The target is the ribosome hibernation promoting factor from Cellvibrionales, or possibly one domain of it.

Target sequence: MQINITGHHVEITDAIRDAVNAKMEKIQQQFPDVASIHVIATVEKHEQIAEASTHYLGQDVSAKAKAGDLYQAINEMTSKLTSLMKRQKEKVKSHSHEKPLAVEEIATETEIEIEQD

Starting antibody Fv, with heavy chain (HC) and light chain (LC) each numbered sequentially: VH: DVQLQESGPSLVKPSQTLSLTCSVTGDSVTSGSWSWIRKFPGNRLEYMGYVFSTAFPHYNPSLKSRISITRDTSKNQYYLDLNSVTTEDTATYYCANRGYDYWGQGTLVTVSA VL: DIVLTQSPATLSVTPGNSVSLSCRASQSIVKVLHWYQQKSHESPRLLIKFASESLSGIPSRFSGSGSGTDFTLSINSVETEDFGMYFCQQTFTPTSTFGGGTKLEIK

In silico complex, binder last:
Amino acid sequence: MQINITGHHVEITDAIRDAVNAKMEKIQQQFPDVASIHVIATVEKHEQIAEASTHYLGQDVSAKAKAGDLYQAINEMTSKLTSLMKRQKEKVKSHSHEKPLAVEEIATETEIEIEQD
Amino acid sequence: DVQLQESGPSLVKPSQTLSLTCSVTGDSVTSGSWSWIRKFPGNRLEYMGYVFSTAFPHYNPSLKSRISITRDTSKNQYYLDLNSVTTEDTATYYCANRGYDYWGQGTLVTVSA
Amino acid sequence: DIVLTQSPATLSVTPGNSVSLSCRASQSIVKVLHWYQQKSHESPRLLIKFASESLSGIPSRFSGSGSGTDFTLSINSVETEDFGMYFCQQTFTPTSTFGGGTKLEIK
């Protein structure tokens, strides 16, 4: 897997590179069909931004997170990316029986919906 | 409602660069991924490349280093540059989003002396 | 690259009859295959995504099936507006590829 890291208004230090590489290599272990991930670290006036984009199982996937600390932004972005990729993997590769939506989820959501009218 | 429209020259000479523009309305060019597809005479479709919402491109290896896909967020446009064209690059060129549910109308580009 | 082979190249059908179009992949693409219709002088129109996923605004007579390497587009009770070219596309890899197409024409 190829990992490309770009900095916008920030130097990509060895520490930043190592943190990103460690997170993205864990993603590859969980999602081995990923060929490449592009990561952007951006510093704006009052926030640190991490964004990633990849192609996974027929879907272009991107995730973005903002935080006061770049490593926190990287962690949050990685969590979002992982969730999106899990959803795509389940959509495409899963042969598991989906839970009947009417049996479990409708009962839960019916209680929530009554309040609005 | 997303709409895409190709624009550019209809005739290009061999060895020149083919440059096309895709104008996007109804969505931001920064909020999705955007692609170029071409259809040759004889109904063969070829994926050329796309640009991610992060502006990072992916290109069909068959086009090697001849291709460049870029964007201009202030104009809400993205672009195709294909260098060193030959008559075999004669095709109808389409822009489309990466979900391929929105396509431009297509523009025929002829490469001839 | 993943090669998609469509068959037949041309399919002649009387309106009202049902047809099946084949797309074969050179390696497994799980179900990451999409079907398009393209009429003369028009852009491709997405009919089915991920082998079998229905789309809003597409007539229910279009359906898709298959996984792995063998995929089928079925048109139940063909209508005169259905004539044209049909393409399959894989997006399993970042380098997407298309099949050579099947021409559906009136018998």

All structures and binding effects here are model predictions, and experiments might show something different.

The first variant changes HC threonine 54 to asparagine, LC threonine 91 to asparagine and LC phenylalanine 92 to tyrosine. HC Thr54, in CDR-H2, touches the target's Ile40 and Glu51 and hydrogen-bonds to its Ser53. In CDR-L3, LC Thr91 makes backbone hydrogen bonds to target His55 and Gly58, and LC Phe92 rests on target Leu57.

Together, these replacements seem favorable to predicted binding, and the variant becomes the working design. HC Asn54 keeps the bond to target Ser53, LC Asn91 adds one to the backbone of target Gly58, and LC Tyr92 bonds to target Asp33. The added polar contacts may help, but no single replacement can take the credit.

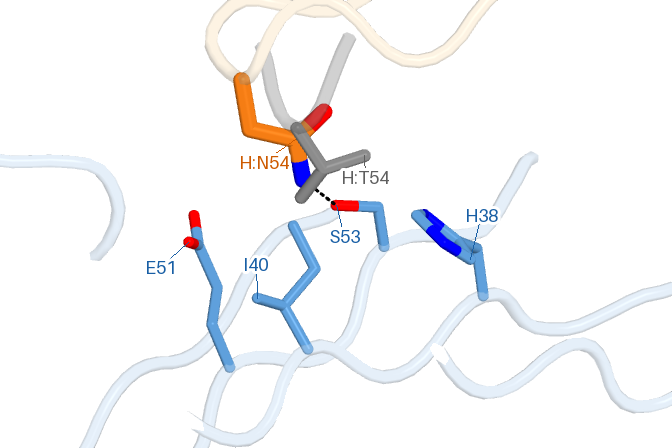
HC threonine 54 to asparagine near target His38, Ile40, Glu51 and Ser53, with the old side chain gray, the new one orange and target residues blue. Here and below, any dashes link polar atoms that lie close in one sampled model; the text counts only contacts that most of the models share.

Next come HC phenylalanine 56 to tryptophan and LC tyrosine 92 to phenylalanine. HC Phe56 lies against target His38, and LC Tyr92 contacts target Asp33 and Leu57.

The predicted effect is a probable wash, so neither is kept. HC Trp56 still meets target His38, and LC Phe92 keeps the packing without the hydrogen bond. Unless the changes offset each other, the tyrosine hydroxyl contributes little.

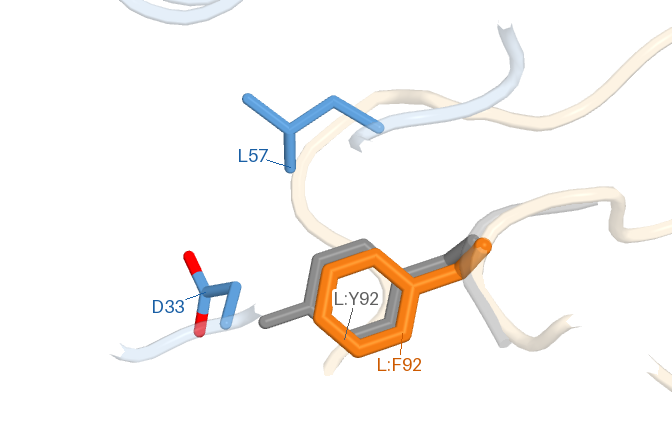
LC tyrosine 92 to phenylalanine beside target Asp33 and Leu57.

Now take HC serine 31 to histidine, HC arginine 98 to asparagine and LC threonine 93 to valine. HC Ser31 has no steady contact, and LC Thr93 only grazes target His55. HC Arg98, in CDR-H3, hydrogen-bonds to target His55 and forms a salt bridge with target Asp60.

Against the target, this set makes for a worse predicted binder and is dropped. HC His31 and LC Val93 change little, while the short, neutral HC Asn98 merely brushes target Gln59 and Asp60. Losing the arginine's interactions is the likeliest cause.

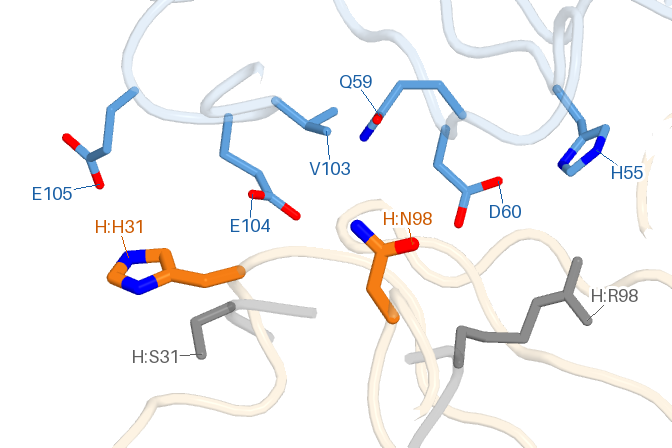
HC arginine 98 to asparagine and serine 31 to histidine, with target His55, Gln59, Asp60, Val103, Glu104 and Glu105.

The next variant changes LC valine 32 to tyrosine and LC proline 94 to serine. LC Val32, in CDR-L1, sits against Leu57 in a target loop, and LC Pro94 touches target Ala35 and His55.

These replacements are expected to lower affinity sharply and are discarded. No reliable bound arrangement emerges, so there are no new contacts to read. Tyrosine may be too large for the valine's space, or serine may loosen CDR-L3.

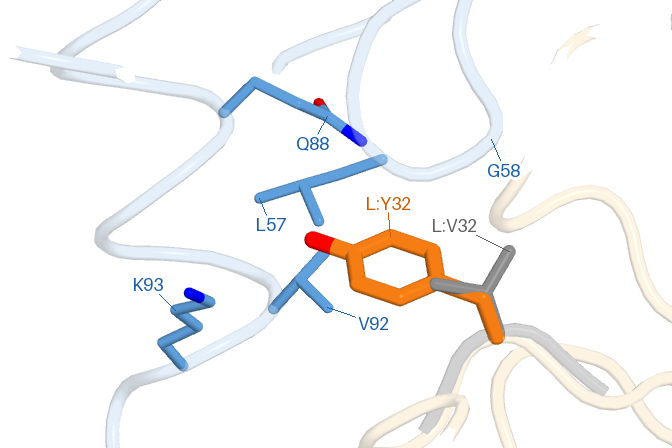
LC valine 32 to tyrosine, laid onto the earlier design's pose, with target Leu57, Gly58, Gln88, Val92 and Lys93.

Consider LC lysine 31 to arginine alone. The lysine makes only glancing contact with Val92 in a target helix.

The predicted hold is neither tighter nor looser, and lysine stays. LC Arg31 hydrogen-bonds to the backbone of target Lys91 and Val92 and reaches target His95. Such bonds may do little more than replace bonds to water.

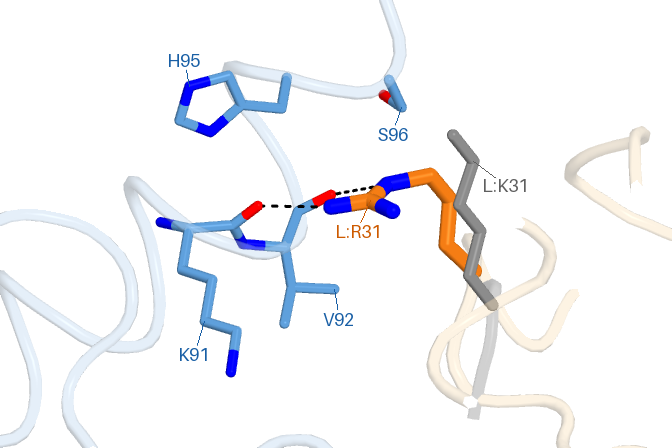
LC lysine 31 to arginine near target Lys91, Val92, His95 and Ser96.

Another single replacement is HC serine 33 to lysine, in CDR-H1. The serine hydrogen-bonds to target Asp60.

Placed in the working design, lysine seems highly unfavorable to predicted binding and is rejected. The complex can no longer be placed with confidence. Although the charge complements aspartate, a long side chain probably cannot fit where serine already reaches its partner.

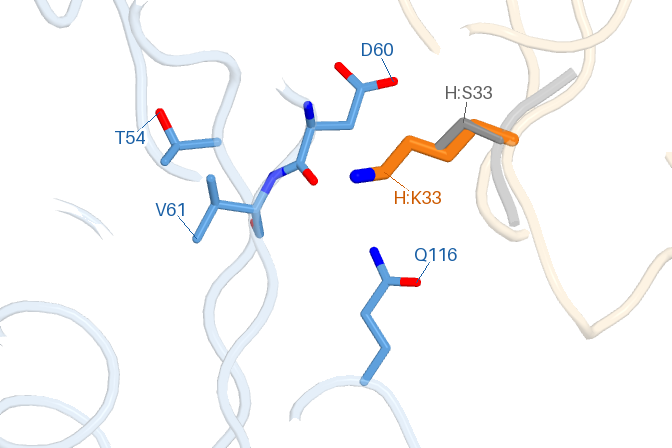
HC serine 33 to lysine, laid onto the earlier design's pose, with target Thr54, Asp60, Val61 and Gln116.

We turn to HC arginine 98 to lysine with LC tyrosine 92 to arginine. HC Arg98 engages target His55 and Asp60, and LC Tyr92 engages target Asp33 and Leu57.

The prediction is a probable impairment, and the working design stands. The binder shifts, and HC Lys98 keeps the bond to target His55 but loses the salt bridge. LC Arg92 pairs with target Asp33 but leaves Leu57. The new charge pair apparently does not repay these losses.

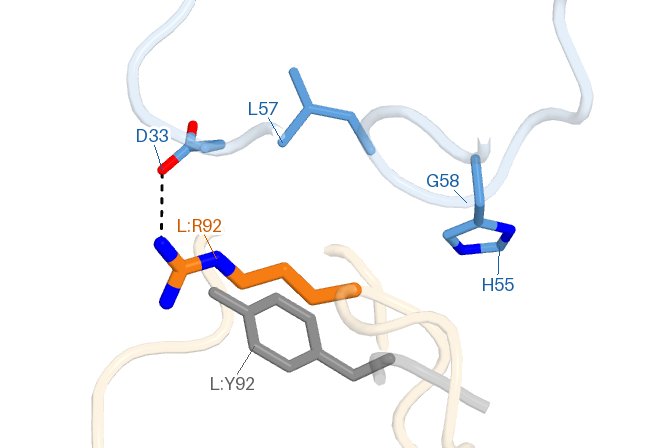
LC tyrosine 92 to arginine among target Asp33, His55, Leu57 and Gly58.

The following variant changes HC phenylalanine 52 to leucine and LC phenylalanine 50 to asparagine. HC Phe52 covers target Ser53, Thr54 and Asp60, while LC Phe50, in CDR-L2, leans on target Val92.

This pair makes for a worse binder in the model and is set aside. HC Leu52 reaches only target Asp60, LC Asn50 has no lasting contact, and the binder moves. Broad rings probably cover these surfaces better, though we cannot say which matters more.

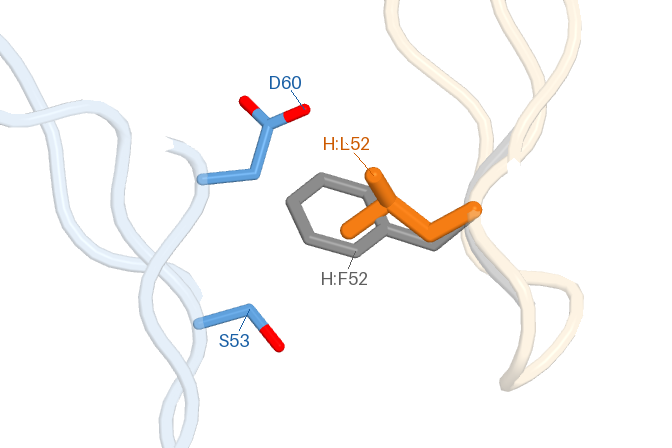
HC phenylalanine 52 to leucine near target Ser53 and Asp60, with the old binder laid onto the new pose.

Next are LC valine 30 to leucine and LC proline 94 to glycine. LC Val30 touches target Val92 and Lys93, and LC Pro94 touches target Ala35 and His55.

The replacements are expected to lower affinity and are not kept. LC Leu30 preserves the valine's contacts, but LC Gly94 scarcely meets target His55, and HC Tyr50 and Arg98 lose packing against target Asp60. Removing the side chain at LC 94 is the more plausible cause.

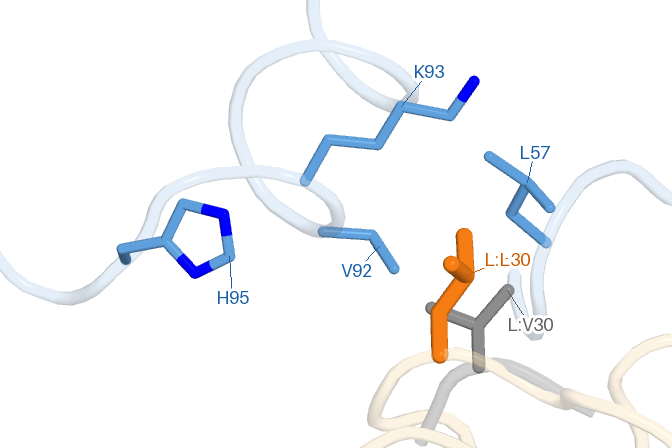
LC valine 30 to leucine, with target Leu57, Val92, Lys93 and His95.

Now consider HC tyrosine 50 to histidine, in CDR-H2. The tyrosine presses against target Asp60.

The predicted hold is tighter, and this becomes the working design. HC His50 hydrogen-bonds to target Asp60. Nearby, HC Phe52 gains contact with target His38, HC Ser53 with target Ser62, and HC Phe56 with target Asn4. The smaller ring may let the whole loop settle against the target's strands.

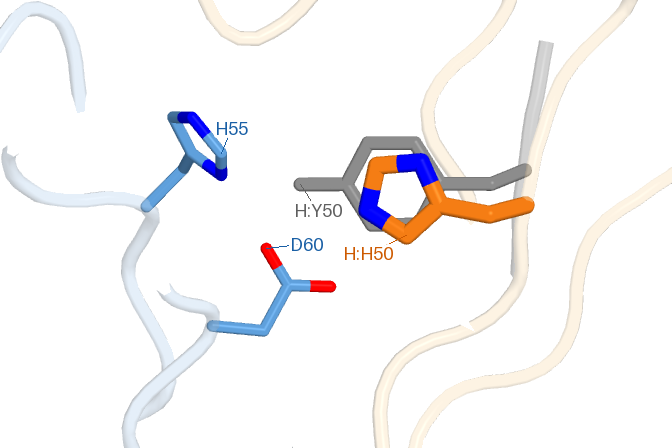
HC tyrosine 50 to histidine beside target His55 and Asp60.

The next variant combines HC glycine 32 to glutamine, HC asparagine 54 to leucine and LC threonine 93 to valine. HC Gly32 grazes target Glu115, and HC Asn54 touches target Ile40 and bonds to target Ser53. The backbone of LC Thr93 bonds to target His55.

The combination seems highly unfavorable to predicted binding and is dropped. The binder shifts, HC Gln32 finds no steady partner, and HC Leu54 loses the bond to target Ser53. LC Val93 and HC Arg98 both lack the earlier bonds to target His55. Leucine's nonpolar side chain may contribute, as may backbone strain from replacing glycine.

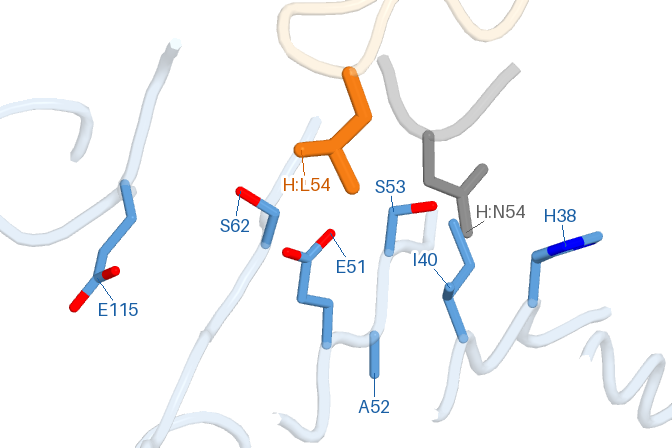
HC asparagine 54 to leucine, with target His38, Ile40, Glu51, Ala52, Ser53, Ser62 and Glu115.

Staying on the HC, we take serine 53 to methionine, phenylalanine 56 to isoleucine and arginine 98 to glutamine. HC Ser53 bonds to target Ser62 and Glu115, HC Phe56 touches target Asn4 and His38, and HC Arg98 holds target His55 and Asp60.

The prediction is a probable wash, and the working design is unchanged. In a shifted pose, HC Met53 has no steady contact, HC Ile56 retains only target His38, and HC Gln98 just skims the target. The contacts do not explain this tolerance, but it suggests that the arginine is not always essential.

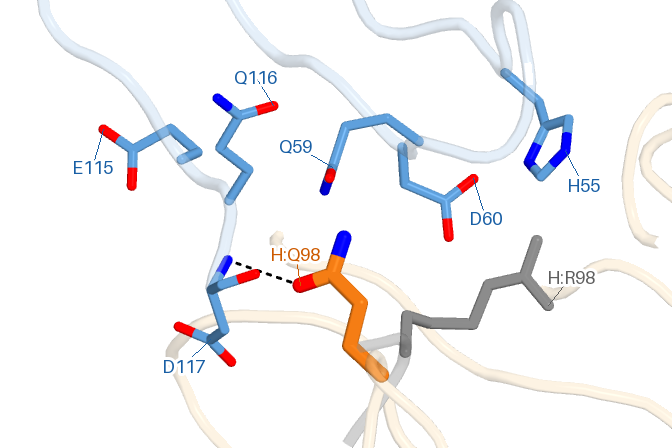
HC arginine 98 to glutamine, with target His55, Gln59, Asp60, Glu115, Gln116 and Asp117.

In CDR-L3, the next replacements are LC asparagine 91 to threonine and LC proline 94 to valine. LC Asn91 bonds to target His55 and Gly58 through its backbone and also reaches Gly58 with its side chain. LC Pro94 touches target Ala35 and His55.

This pair makes for a better predicted binder and becomes the working design. LC Thr91 keeps only the backbone bonds, and LC Val94 rests on target His55. Contacts are lost, so they do not explain the gain. Perhaps these branched residues suit the loop's shape, but their effects cannot be separated.

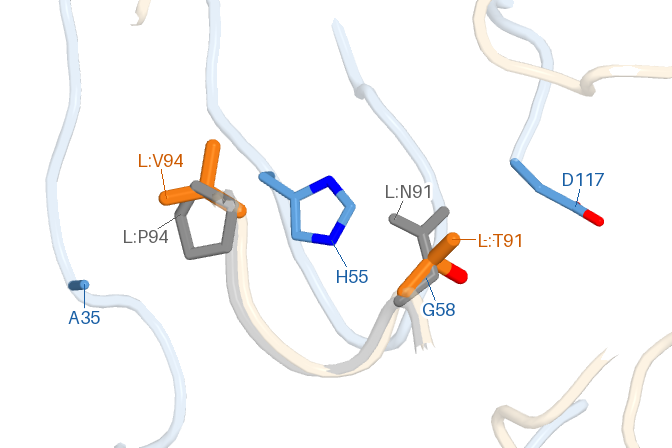
LC asparagine 91 to threonine and proline 94 to valine, with target Ala35, His55, Gly58 and Asp117.

Now come HC arginine 98 to tryptophan, LC tyrosine 92 to histidine and LC valine 94 to isoleucine. HC Arg98 engages target His55 and Asp60, LC Tyr92 contacts target Asp33 and Leu57, and LC Val94 touches target His55.

These replacements are expected to lower affinity, and none is kept. HC Trp98 lies against the same residues and bonds to the backbone of target Gly58, but cannot form a salt bridge. LC His92 loses target Leu57, while LC Ile94 still meets target His55. The binder shifts and CDR-H2 loses contacts, possibly to accommodate the bulky tryptophan.

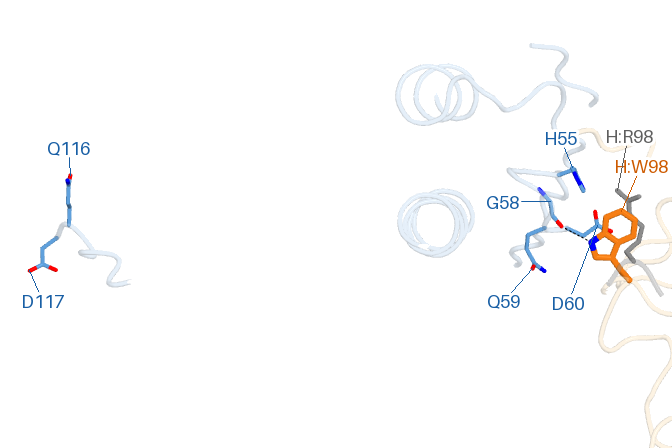
HC arginine 98 to tryptophan, with target His55, Gly58, Gln59, Asp60, Gln116 and Asp117.

Another variant pairs HC asparagine 54 to threonine with LC lysine 31 to arginine. HC Asn54 now bonds to target Ser53 and the backbone of target His38. LC Lys31 bonds to the backbone of target Lys91 and touches target Val92.

The modelled hold is neither tighter nor looser, so the working design stays. HC Thr54 keeps the bond to target Ser53 but loses that to His38, and LC Arg31 bonds to the backbone of target Lys91 and Val92. Both replacements probably preserve the chemistry that matters.

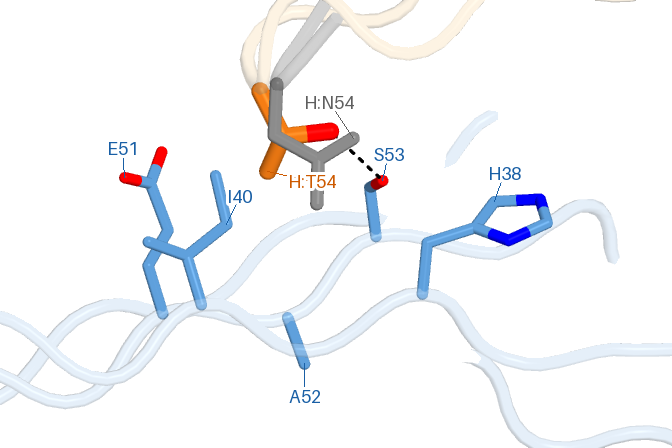
HC asparagine 54 to threonine near target His38, Ile40, Glu51, Ala52 and Ser53.

We next examine HC histidine 50 to tyrosine, which restores the starting residue. The histidine hydrogen-bonds to target Asp60.

In this working design, tyrosine seems highly unfavorable to predicted binding, and histidine stays. HC Tyr50 also bonds to target Asp60, but the binder shifts, HC Ser33 loses that aspartate, and HC Phe52 leaves target His38. Histidine's advantage therefore probably lies in fitting alongside its neighbors, more than in the bond itself.

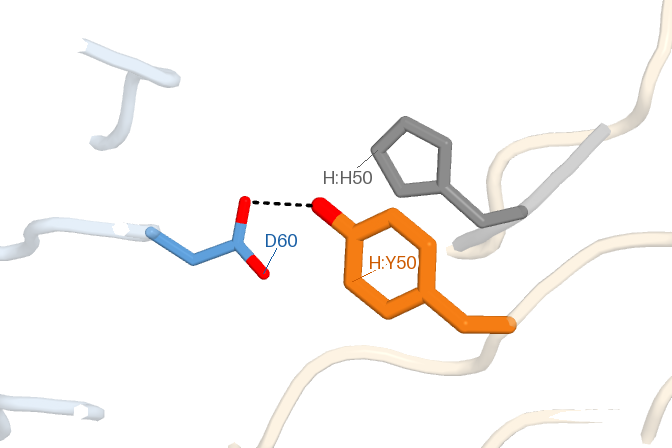
HC histidine 50 to tyrosine beside target Asp60.

In CDR-L1, take LC lysine 31 to arginine with LC valine 32 to glycine. LC Lys31 contacts target Lys91 and Val92, and LC Val32 sits against target Leu57.

The prediction is a probable impairment, and the pair is dropped. The binder moves, LC Arg31 touches target His95 instead, and LC Gly32 has no steady contact. LC Val30 and Phe50 both lose target Val92. Since arginine was tolerated before, the missing valine is the likelier cause.

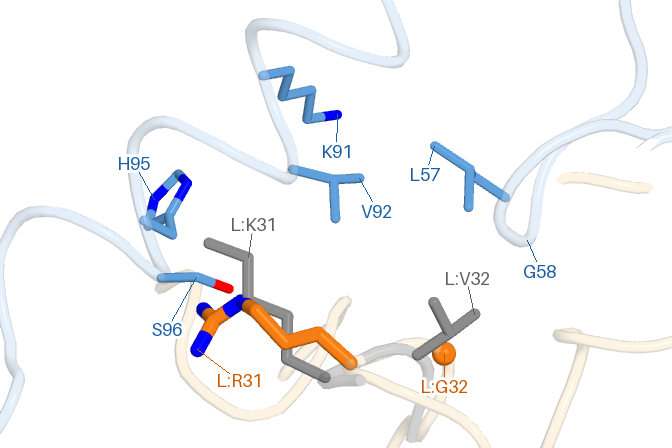
LC lysine 31 to arginine and valine 32 to glycine, with target Leu57, Gly58, Lys91, Val92, His95 and Ser96.

Now consider HC asparagine 54 to threonine on its own. The asparagine touches target Ile40 and Glu51 and bonds to target Ser53 and the backbone of His38.

This replacement makes for an essentially unchanged predicted binder, and asparagine is retained. HC Thr54 keeps those partners except target His38. Either small polar residue appears to serve, so this position may have contributed little to the first variant's gain.

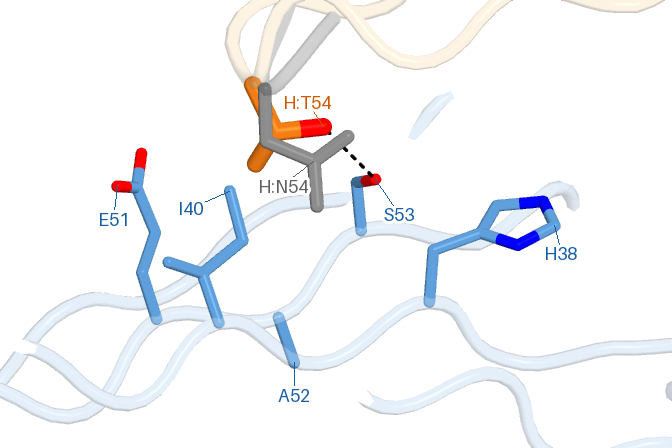
HC asparagine 54 to threonine, with target His38, Ile40, Glu51, Ala52 and Ser53.

The best design overall carries HC tyrosine 50 to histidine, HC threonine 54 to asparagine, LC phenylalanine 92 to tyrosine and LC proline 94 to valine. It is predicted to bind far better than the start, with a confidently modelled interface.

Final sequence: VH: DVQLQESGPSLVKPSQTLSLTCSVTGDSVTSGSWSWIRKFPGNRLEYMGHVFSNAFPHYNPSLKSRISITRDTSKNQYYLDLNSVTTEDTATYYCANRGYDYWGQGTLVTVSA VL: DIVLTQSPATLSVTPGNSVSLSCRASQSIVKVLHWYQQKSHESPRLLIKFASESLSGIPSRFSGSGSGTDFTLSINSVETEDFGMYFCQQTYTVTSTFGGGTKLEIK

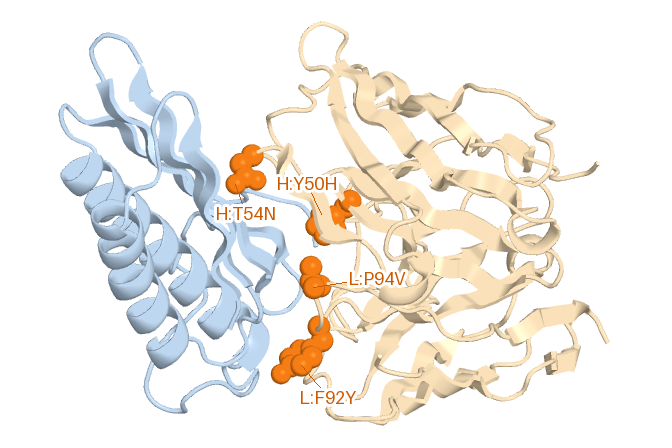
The whole final complex, with the target pale blue, the binder pale orange and the side chains that differ from the start as orange spheres.

Against this target, the predictions favor compact hydrogen-bond donors around its Asp60, namely serine at HC 33 and histidine at HC 50, the only improvement traced to a single replacement. Arginine at HC 98 links target Asp60 and His55 and is the safest choice, although one variant with glutamine holds level. Along the target's strands, the favored arrangement is phenylalanine at HC 52 and asparagine or threonine at HC 54, while HC 56 appears to accept several hydrophobic residues.

Around target His55, Leu57 and Gly58, the predictions favor threonines at LC 91 and 93 making backbone bonds, valines at LC 32 and 94, and tyrosine or phenylalanine at LC 92. LC Val30 and Phe50 cover Val92 on the target's helix, with lysine or arginine at LC 31.

The clearest things to avoid are lysine at HC 33 and tyrosine at HC 50. Evidence from combined replacements also argues against glycine or tyrosine at LC 32, glycine or serine at LC 94, leucine at HC 54, and giving up the rings at HC 52 and LC 50. Throughout, the predictions seem to reward side chains that fit together more than they reward an extra hydrogen bond or charge.